# Redesigning a nanobody against YqfC

The target is the putative sporulation protein YqfC from Eubacteriales, possibly a single domain of it: MNVPGDVLYGDVLVRLSGNREAIIENYKGILLYTPEEIAVACKKFTLRFCGEHMHIQYFSGSDMKVIGTIETITYVSNGDLCF

The starting nanobody, numbered sequentially rather than by an antibody scheme: QVQLVESGGGLVQPGGSLRLSCAASGSSFLYIEMGWYRQAPGEQRESVASMDLLGNTNYADSVKGRFTISRDNAKNTVALQMNSLKPEDTAVYYCHAATHYDDELIDYWGQGTQVTVSS

Structure prediction before any mutation:
């Protein structure tokens, strides 16, 4: 049975349903959580969601679901997050 | 080096109120859970109240309706409003916080603040 390489190697997966839902798999930790900005640490970068009325519907040690209005998703290197 | 600093303990008469506060610092990650434990002499440390990152709360049965936990995720602070205090609430209260990294839960503890309820 084939297992996707991201599952075997721990790469982050983001599954979008329109601009209203995101399921993030294999994240490492949560850096920031506001209705306008959610930042999630991943293996090689930070995944930054910006939008409106966003919230985490559920999270586990490695998976989470974000719902709301998602406007941008940015891959940010290391600690180069904004101010 | 995560540090948890408690404040607000003290001596109070039965029926009185106290508000405990705790500020956590030194982690780049948000605390997925913050809360309070207490330990009376000769007893095991027990959970009093907790709140996760999403706002879900848990309370010990002995404090439900009397204690209220709140937290400010942006400031990494957690507070416990303790009303209608009873002598059996006398204990050292410890702030607790947990972070999660790569499936590992990491717990942090404050040094404790004494709460004494006596006539």

All structures and binding outcomes here are computed, and none has been measured.

## Step 1: H100G/D102H

Problem: In the binder's CDR3, His100 touches target Tyr27 and hydrogen-bonds to target Gly61's backbone. Asp102 forms a salt bridge and a backbone hydrogen bond with target Lys28. Is H100G/D102H predicted to bind worse than the starting design?

Solution: Yes, far worse. The model finds no reliable pose. Glycine has no side chain and histidine no negative charge, so both changes plausibly weaken CDR3's hold.

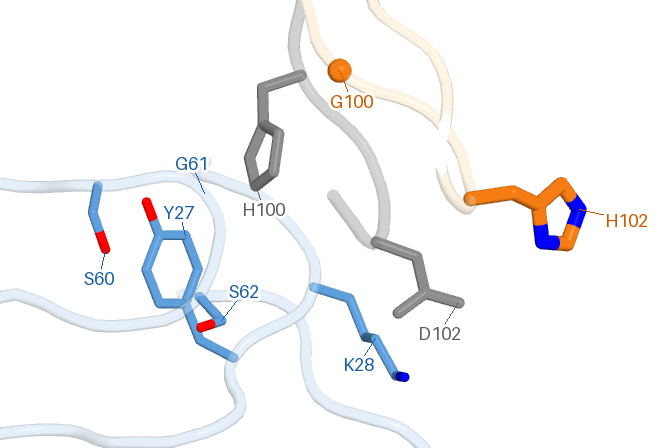
H100G/D102H overlaid on the earlier pose near target Tyr27, Lys28 and Gly61, with old side chains gray, new ones orange and target residues blue. In every panel, a dashed line is a polar contact in that particular model; a bond that most other predictions lack is treated as absent in the text.

## Step 2: I32G/Y101W

Problem: Binder Ile32, in CDR1, rests against target Phe59, and Tyr101 against target Lys28. Does I32G/Y101W make a better or a worse predicted binder?

Solution: A worse one, with uncertain placement. Glycine may leave Phe59 less covered, or tryptophan may be too bulky.

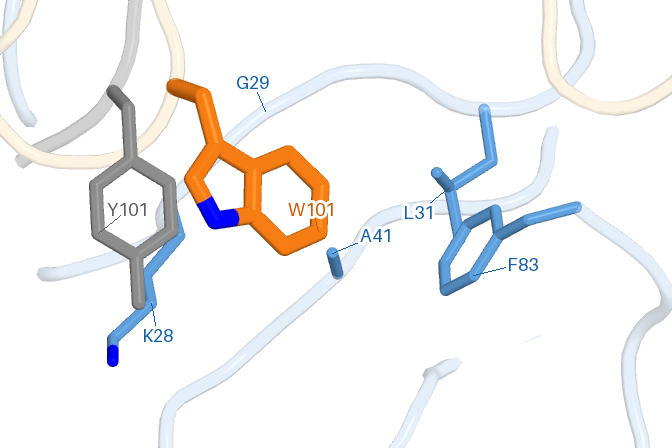
Y101W near target Lys28, Gly29 and Leu31.

## Step 3: L30F/Y101R

Problem: Binder Leu30 lies along the target strand from Ile30 to Tyr33, sharing a backbone hydrogen bond with target Ile30. Tyr101 meets target Lys28. Does L30F/Y101R favour or disfavour predicted binding?

Solution: It strongly disfavours it, and no dependable pose emerges. Phenylalanine may crowd the strand, while arginine may repel Lys28.

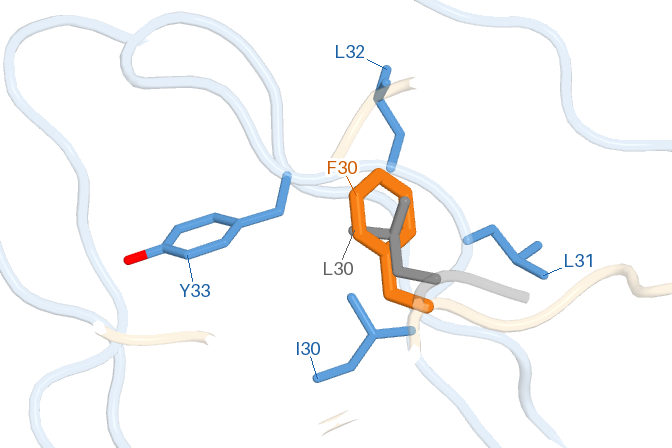
L30F beside target Ile30, Leu31, Leu32 and Tyr33.

## Step 4: L30I/L53P

Problem: Binder Leu30 follows that same strand, and Leu53, in CDR2, contacts target Tyr33 and Phe59. Is L30I/L53P expected to bind worse than the running best?

Solution: Yes, far worse, with no trustworthy pose. Isoleucine is the milder change, and proline could distort CDR2, but their effects cannot be separated.

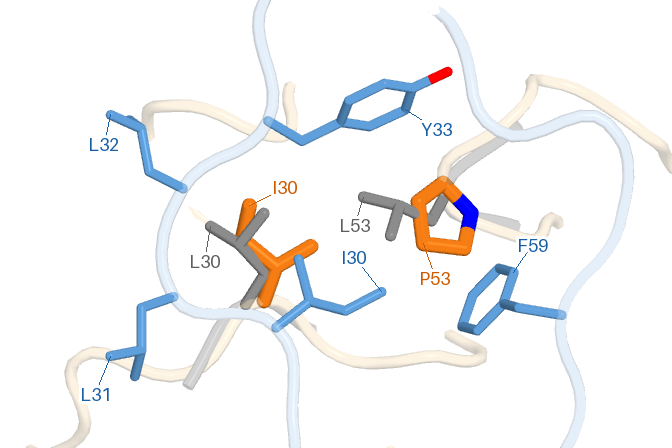
L30I/L53P near target Ile30, Tyr33 and Phe59.

## Step 5: L54H/D103E

Problem: Binder Leu54 sits against target Ile56 and Phe59, while Asp103 only grazes target Gly61 and Ser62. Is L54H/D103E a better or a worse binder in the model?

Solution: Much worse, and its position is unresolved. Polar histidine probably suits this hydrophobic patch less well than leucine.

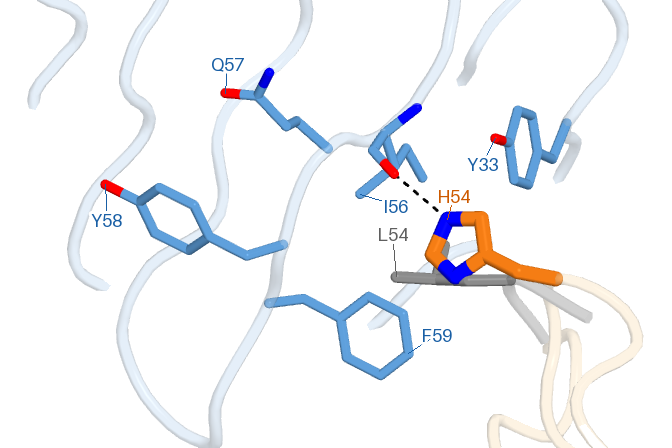
L54H near target Ile56 and Phe59.

## Step 6: L30Y/Y101Q

Problem: Binder Leu30 contacts target Ile30 through Tyr33, and Tyr101 leans on target Lys28. Does L30Y/Y101Q help or hinder predicted binding?

Solution: It hinders it greatly, leaving no convincing pose. Position 30 may lack room for a ring, although both aromatic variants also lose Tyr101.

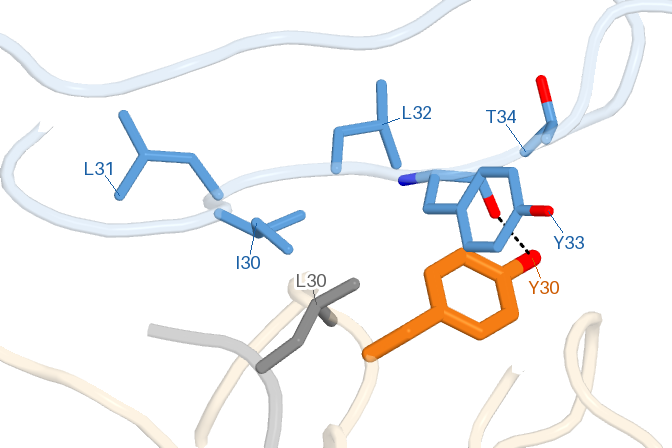
L30Y beside target Ile30, Leu31, Leu32 and Tyr33.

## Step 7: I32L/Y101D

Problem: Binder Ile32 touches target Phe59, and Tyr101 touches target Lys28. Is I32L/Y101D predicted to fall below the running best?

Solution: Yes, far below, and it cannot be placed reliably. An acid near lysine sounds attractive, but tyrosine's flat ring may matter more. Leucine's different branching could also contribute.

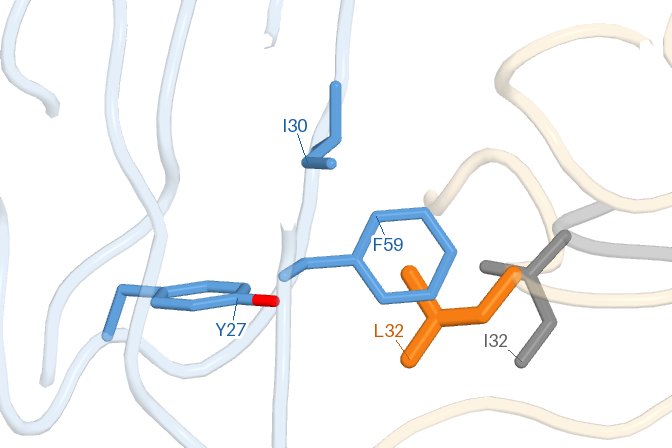
I32L near target Tyr27, Ile30 and Phe59.

## Step 8: I32V/H100L

Problem: Binder Ile32 meets target Phe59, while His100 contacts target Tyr27 and hydrogen-bonds to target Gly61. Does I32V/H100L make a better or a worse predicted binder?

Solution: A better one, which becomes the running best. Val32 retains Phe59. Leu100 gives up the hydrogen bond but still touches Tyr27 and Gly61, and now reaches Phe59. Fuller hydrophobic cover of that ring may explain the gain, though neither mutation is tested alone.

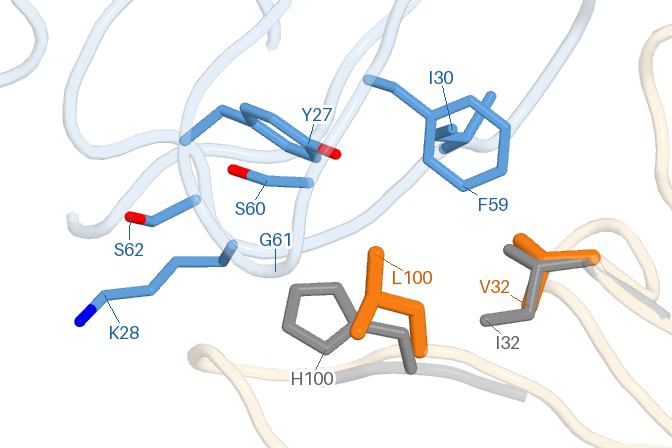
I32V/H100L near target Tyr27, Phe59 and Gly61.

## Step 9: F29Y/L54R

Problem: Binder Phe29 contacts target Gly29, Leu31 and Ala41, and Leu54 contacts target Ile56 and Phe59. Does F29Y/L54R favour or disfavour modelled binding?

Solution: It disfavours it. Tyr29 loses Ala41, and binder Leu53 loses a contact with target Ile30. Arg54 keeps leucine's partners and hydrogen-bonds to target Gln57's backbone, which may not repay placing a charge on a hydrophobic surface.

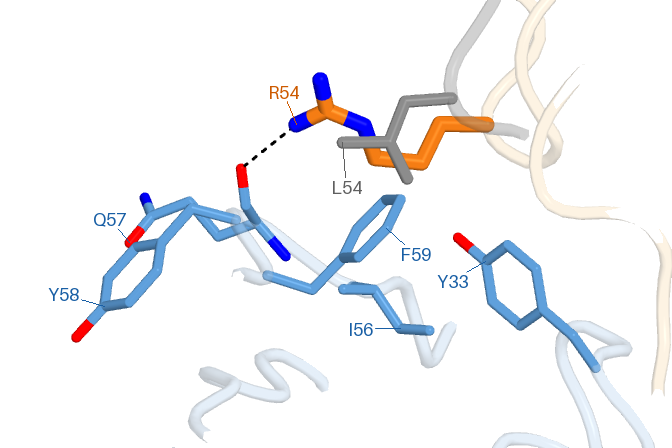
L54R near target Ile56, Gln57 and Phe59.

## Step 10: V32T/D102A

Problem: Binder Val32 touches target Phe59, and Asp102 pairs with target Lys28 through both charge and backbone. Is V32T/D102A expected to bind worse than the running best?

Solution: Yes, worse. Thr32 still meets Phe59, and Ala102 keeps the backbone bond, but the salt bridge disappears. That loss is a likely cause, as is threonine's added polarity.

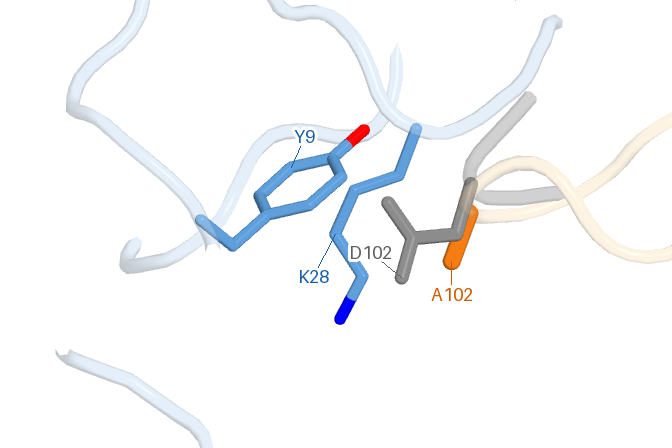
D102A near target Lys28 and Tyr9.

## Step 11: S28R/L30V

Problem: Binder Ser28 just brushes target Leu31, while Leu30 runs along target Ile30 through Tyr33. Is S28R/L30V a better or a worse binder in the model?

Solution: Better, and it becomes the running best. Arg28 only skims target Leu31 and Phe83. Val30 keeps the backbone bond and touches target Ile30 and Leu32, but no longer Leu31 or Tyr33. Binder Leu53 also leaves target Ile30. These contacts do not explain the gain, though valine's preference for extended backbones might help.

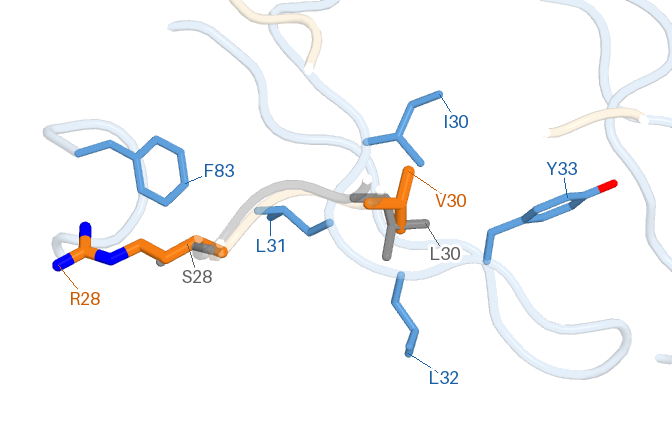
S28R/L30V near target Ile30, Leu31, Leu32 and Phe83.

## Step 12: R28S/L54R

Problem: Binder Arg28 lightly touches target Leu31 and Phe83, and Leu54 covers target Ile56 and Phe59. Does R28S/L54R help or hinder predicted binding?

Solution: It hinders it greatly. Ser28 grazes only Leu31. Arg54 keeps leucine's partners, adds target Tyr58 and again bonds to target Gln57's backbone. Its charge may be costly despite the added contacts, or Arg28 may matter more than its light touch suggests.

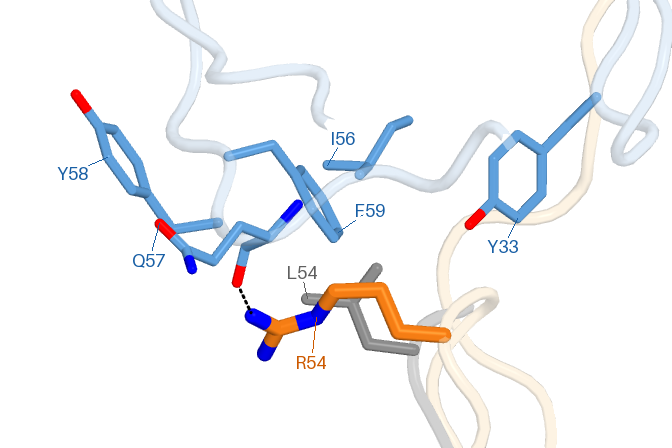
L54R near target Ile56, Gln57, Tyr58 and Phe59.

## Step 13: F29I/D102R

Problem: Binder Phe29 now rests on target Gly29 and Leu31, and Asp102 forms the salt bridge with target Lys28. Is F29I/D102R predicted to bind worse than the running best?

Solution: Yes, far worse, with no credible pose. Reversing the charge probably turns attraction into repulsion, and losing the ring at 29 may add to the cost.

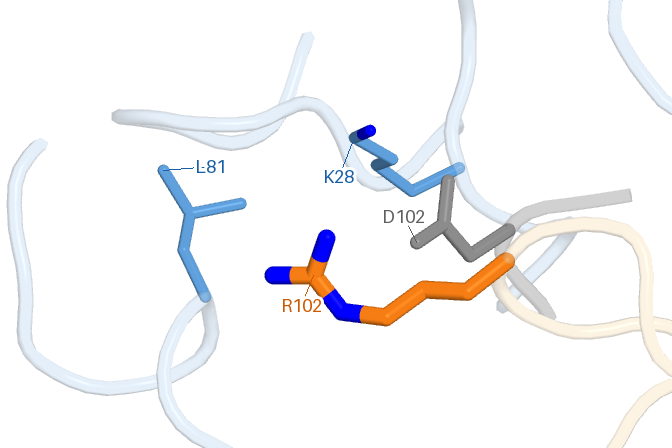
D102R overlaid on the earlier pose near target Lys28 and Leu81.

## Step 14: L100I/D103G

Problem: Binder Leu100 contacts target Tyr27, Phe59 and Gly61. Asp103 now lies against that glycine and shares a backbone hydrogen bond with it. Does L100I/D103G make a better or a worse predicted binder?

Solution: Neither; it stays comparable, and the running best is unchanged. Ile100 loses Tyr27, and binder Tyr101 loses target Lys28. Ile100 still covers Phe59 and Gly61, and Gly103 keeps only the backbone bond, which together may suffice.

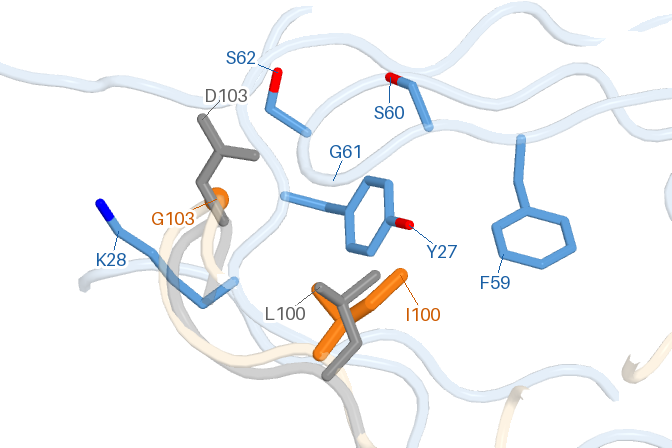
L100I/D103G near target Tyr27, Phe59 and Gly61.

## Step 15: L54F/Y101N

Problem: Binder Leu54 meets target Ile56 and Phe59, and Tyr101 meets target Lys28. Does L54F/Y101N favour or disfavour modelled binding?

Solution: It strongly disfavours it, and the pose is uncertain. Phenylalanine is hydrophobic but may be the wrong shape, while asparagine offers lysine little surface.

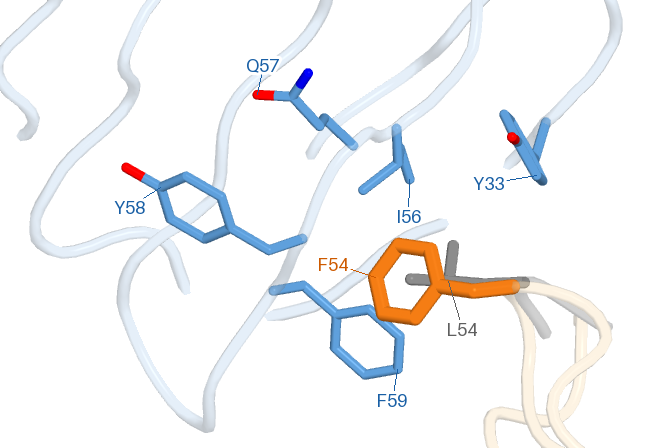
L54F overlaid on the earlier pose near target Ile56 and Phe59.

## Step 16: F29M/L54V

Problem: Binder Phe29 touches target Gly29 and Leu31, and Leu54 touches target Ile56 and Phe59. Is F29M/L54V expected to bind worse than the running best?

Solution: Yes, worse. Val54 keeps its partners, but Met29 makes no consistent contact. Binder Val30 gains target Leu31 and Tyr33 while losing its backbone bond, suggesting that Phe29 helps hold CDR1 in place.

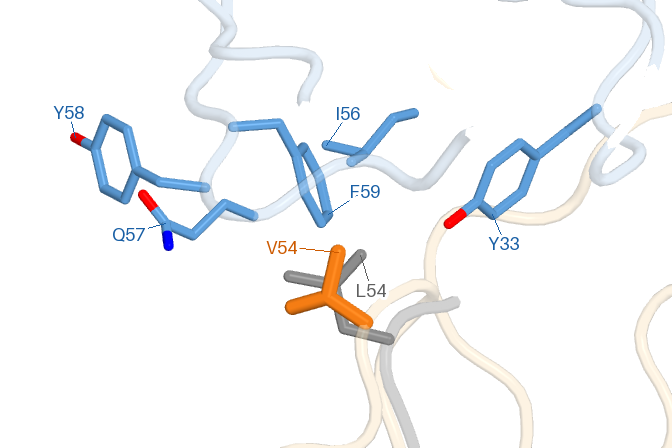
L54V near target Ile56 and Phe59.

## Step 17: L53R/L100Q

Problem: Binder Leu53 contacts target Tyr33 and Phe59, and Leu100 contacts target Tyr27, Phe59 and Gly61. Is L53R/L100Q a better or a worse binder in the model?

Solution: Much worse, with no reliable placement. Two polar side chains probably undo the hydrophobic cover around Phe59.

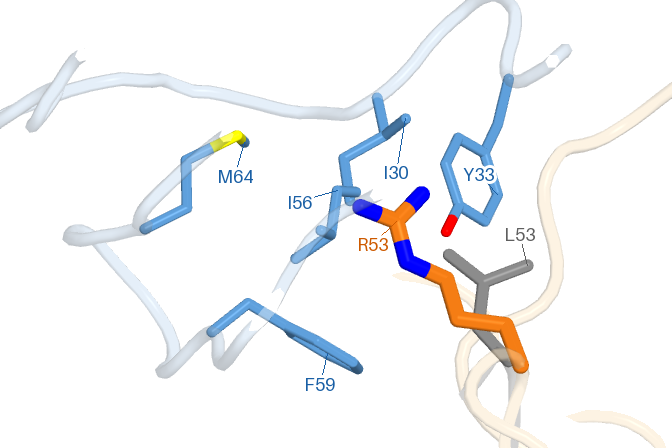
L53R overlaid on the earlier pose near target Tyr33 and Phe59.

## What YqfC wants from a binder

The best design comes from step 11 and carries S28R/L30V/I32V/H100L: QVQLVESGGGLVQPGGSLRLSCAASGSRFVYVEMGWYRQAPGEQRESVASMDLLGNTNYADSVKGRFTISRDNAKNTVALQMNSLKPEDTAVYYCHAATLYDDELIDYWGQGTQVTVSS

It is predicted to bind far better than the start, with moderate confidence in its interface.

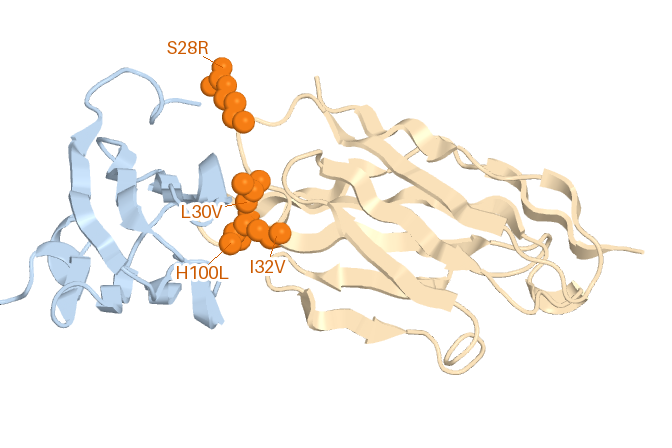
The final complex, with the target pale blue, the binder pale orange and side chains that differ from the start as orange spheres.

The predictions favour aliphatic side chains around target Phe59: binder Val32, Leu53, Leu54 and leucine or isoleucine at 100. Along the target's Gly29 to Leu32 strand, they favour binder Phe29 and a compact Val30 with its backbone hydrogen bond, accompanied by peripheral Arg28. At target Lys28, they favour binder Tyr101 and an acidic Asp102. Binder position 103 seems to need mainly its backbone bond to target Gly61.

The predictions argue against rings at binder position 30, polar or charged replacements around target Phe59, positive charges facing target Lys28, and replacing binder Phe29, Leu54 or Tyr101. Because every step pairs two mutations, each of these preferences remains an inference.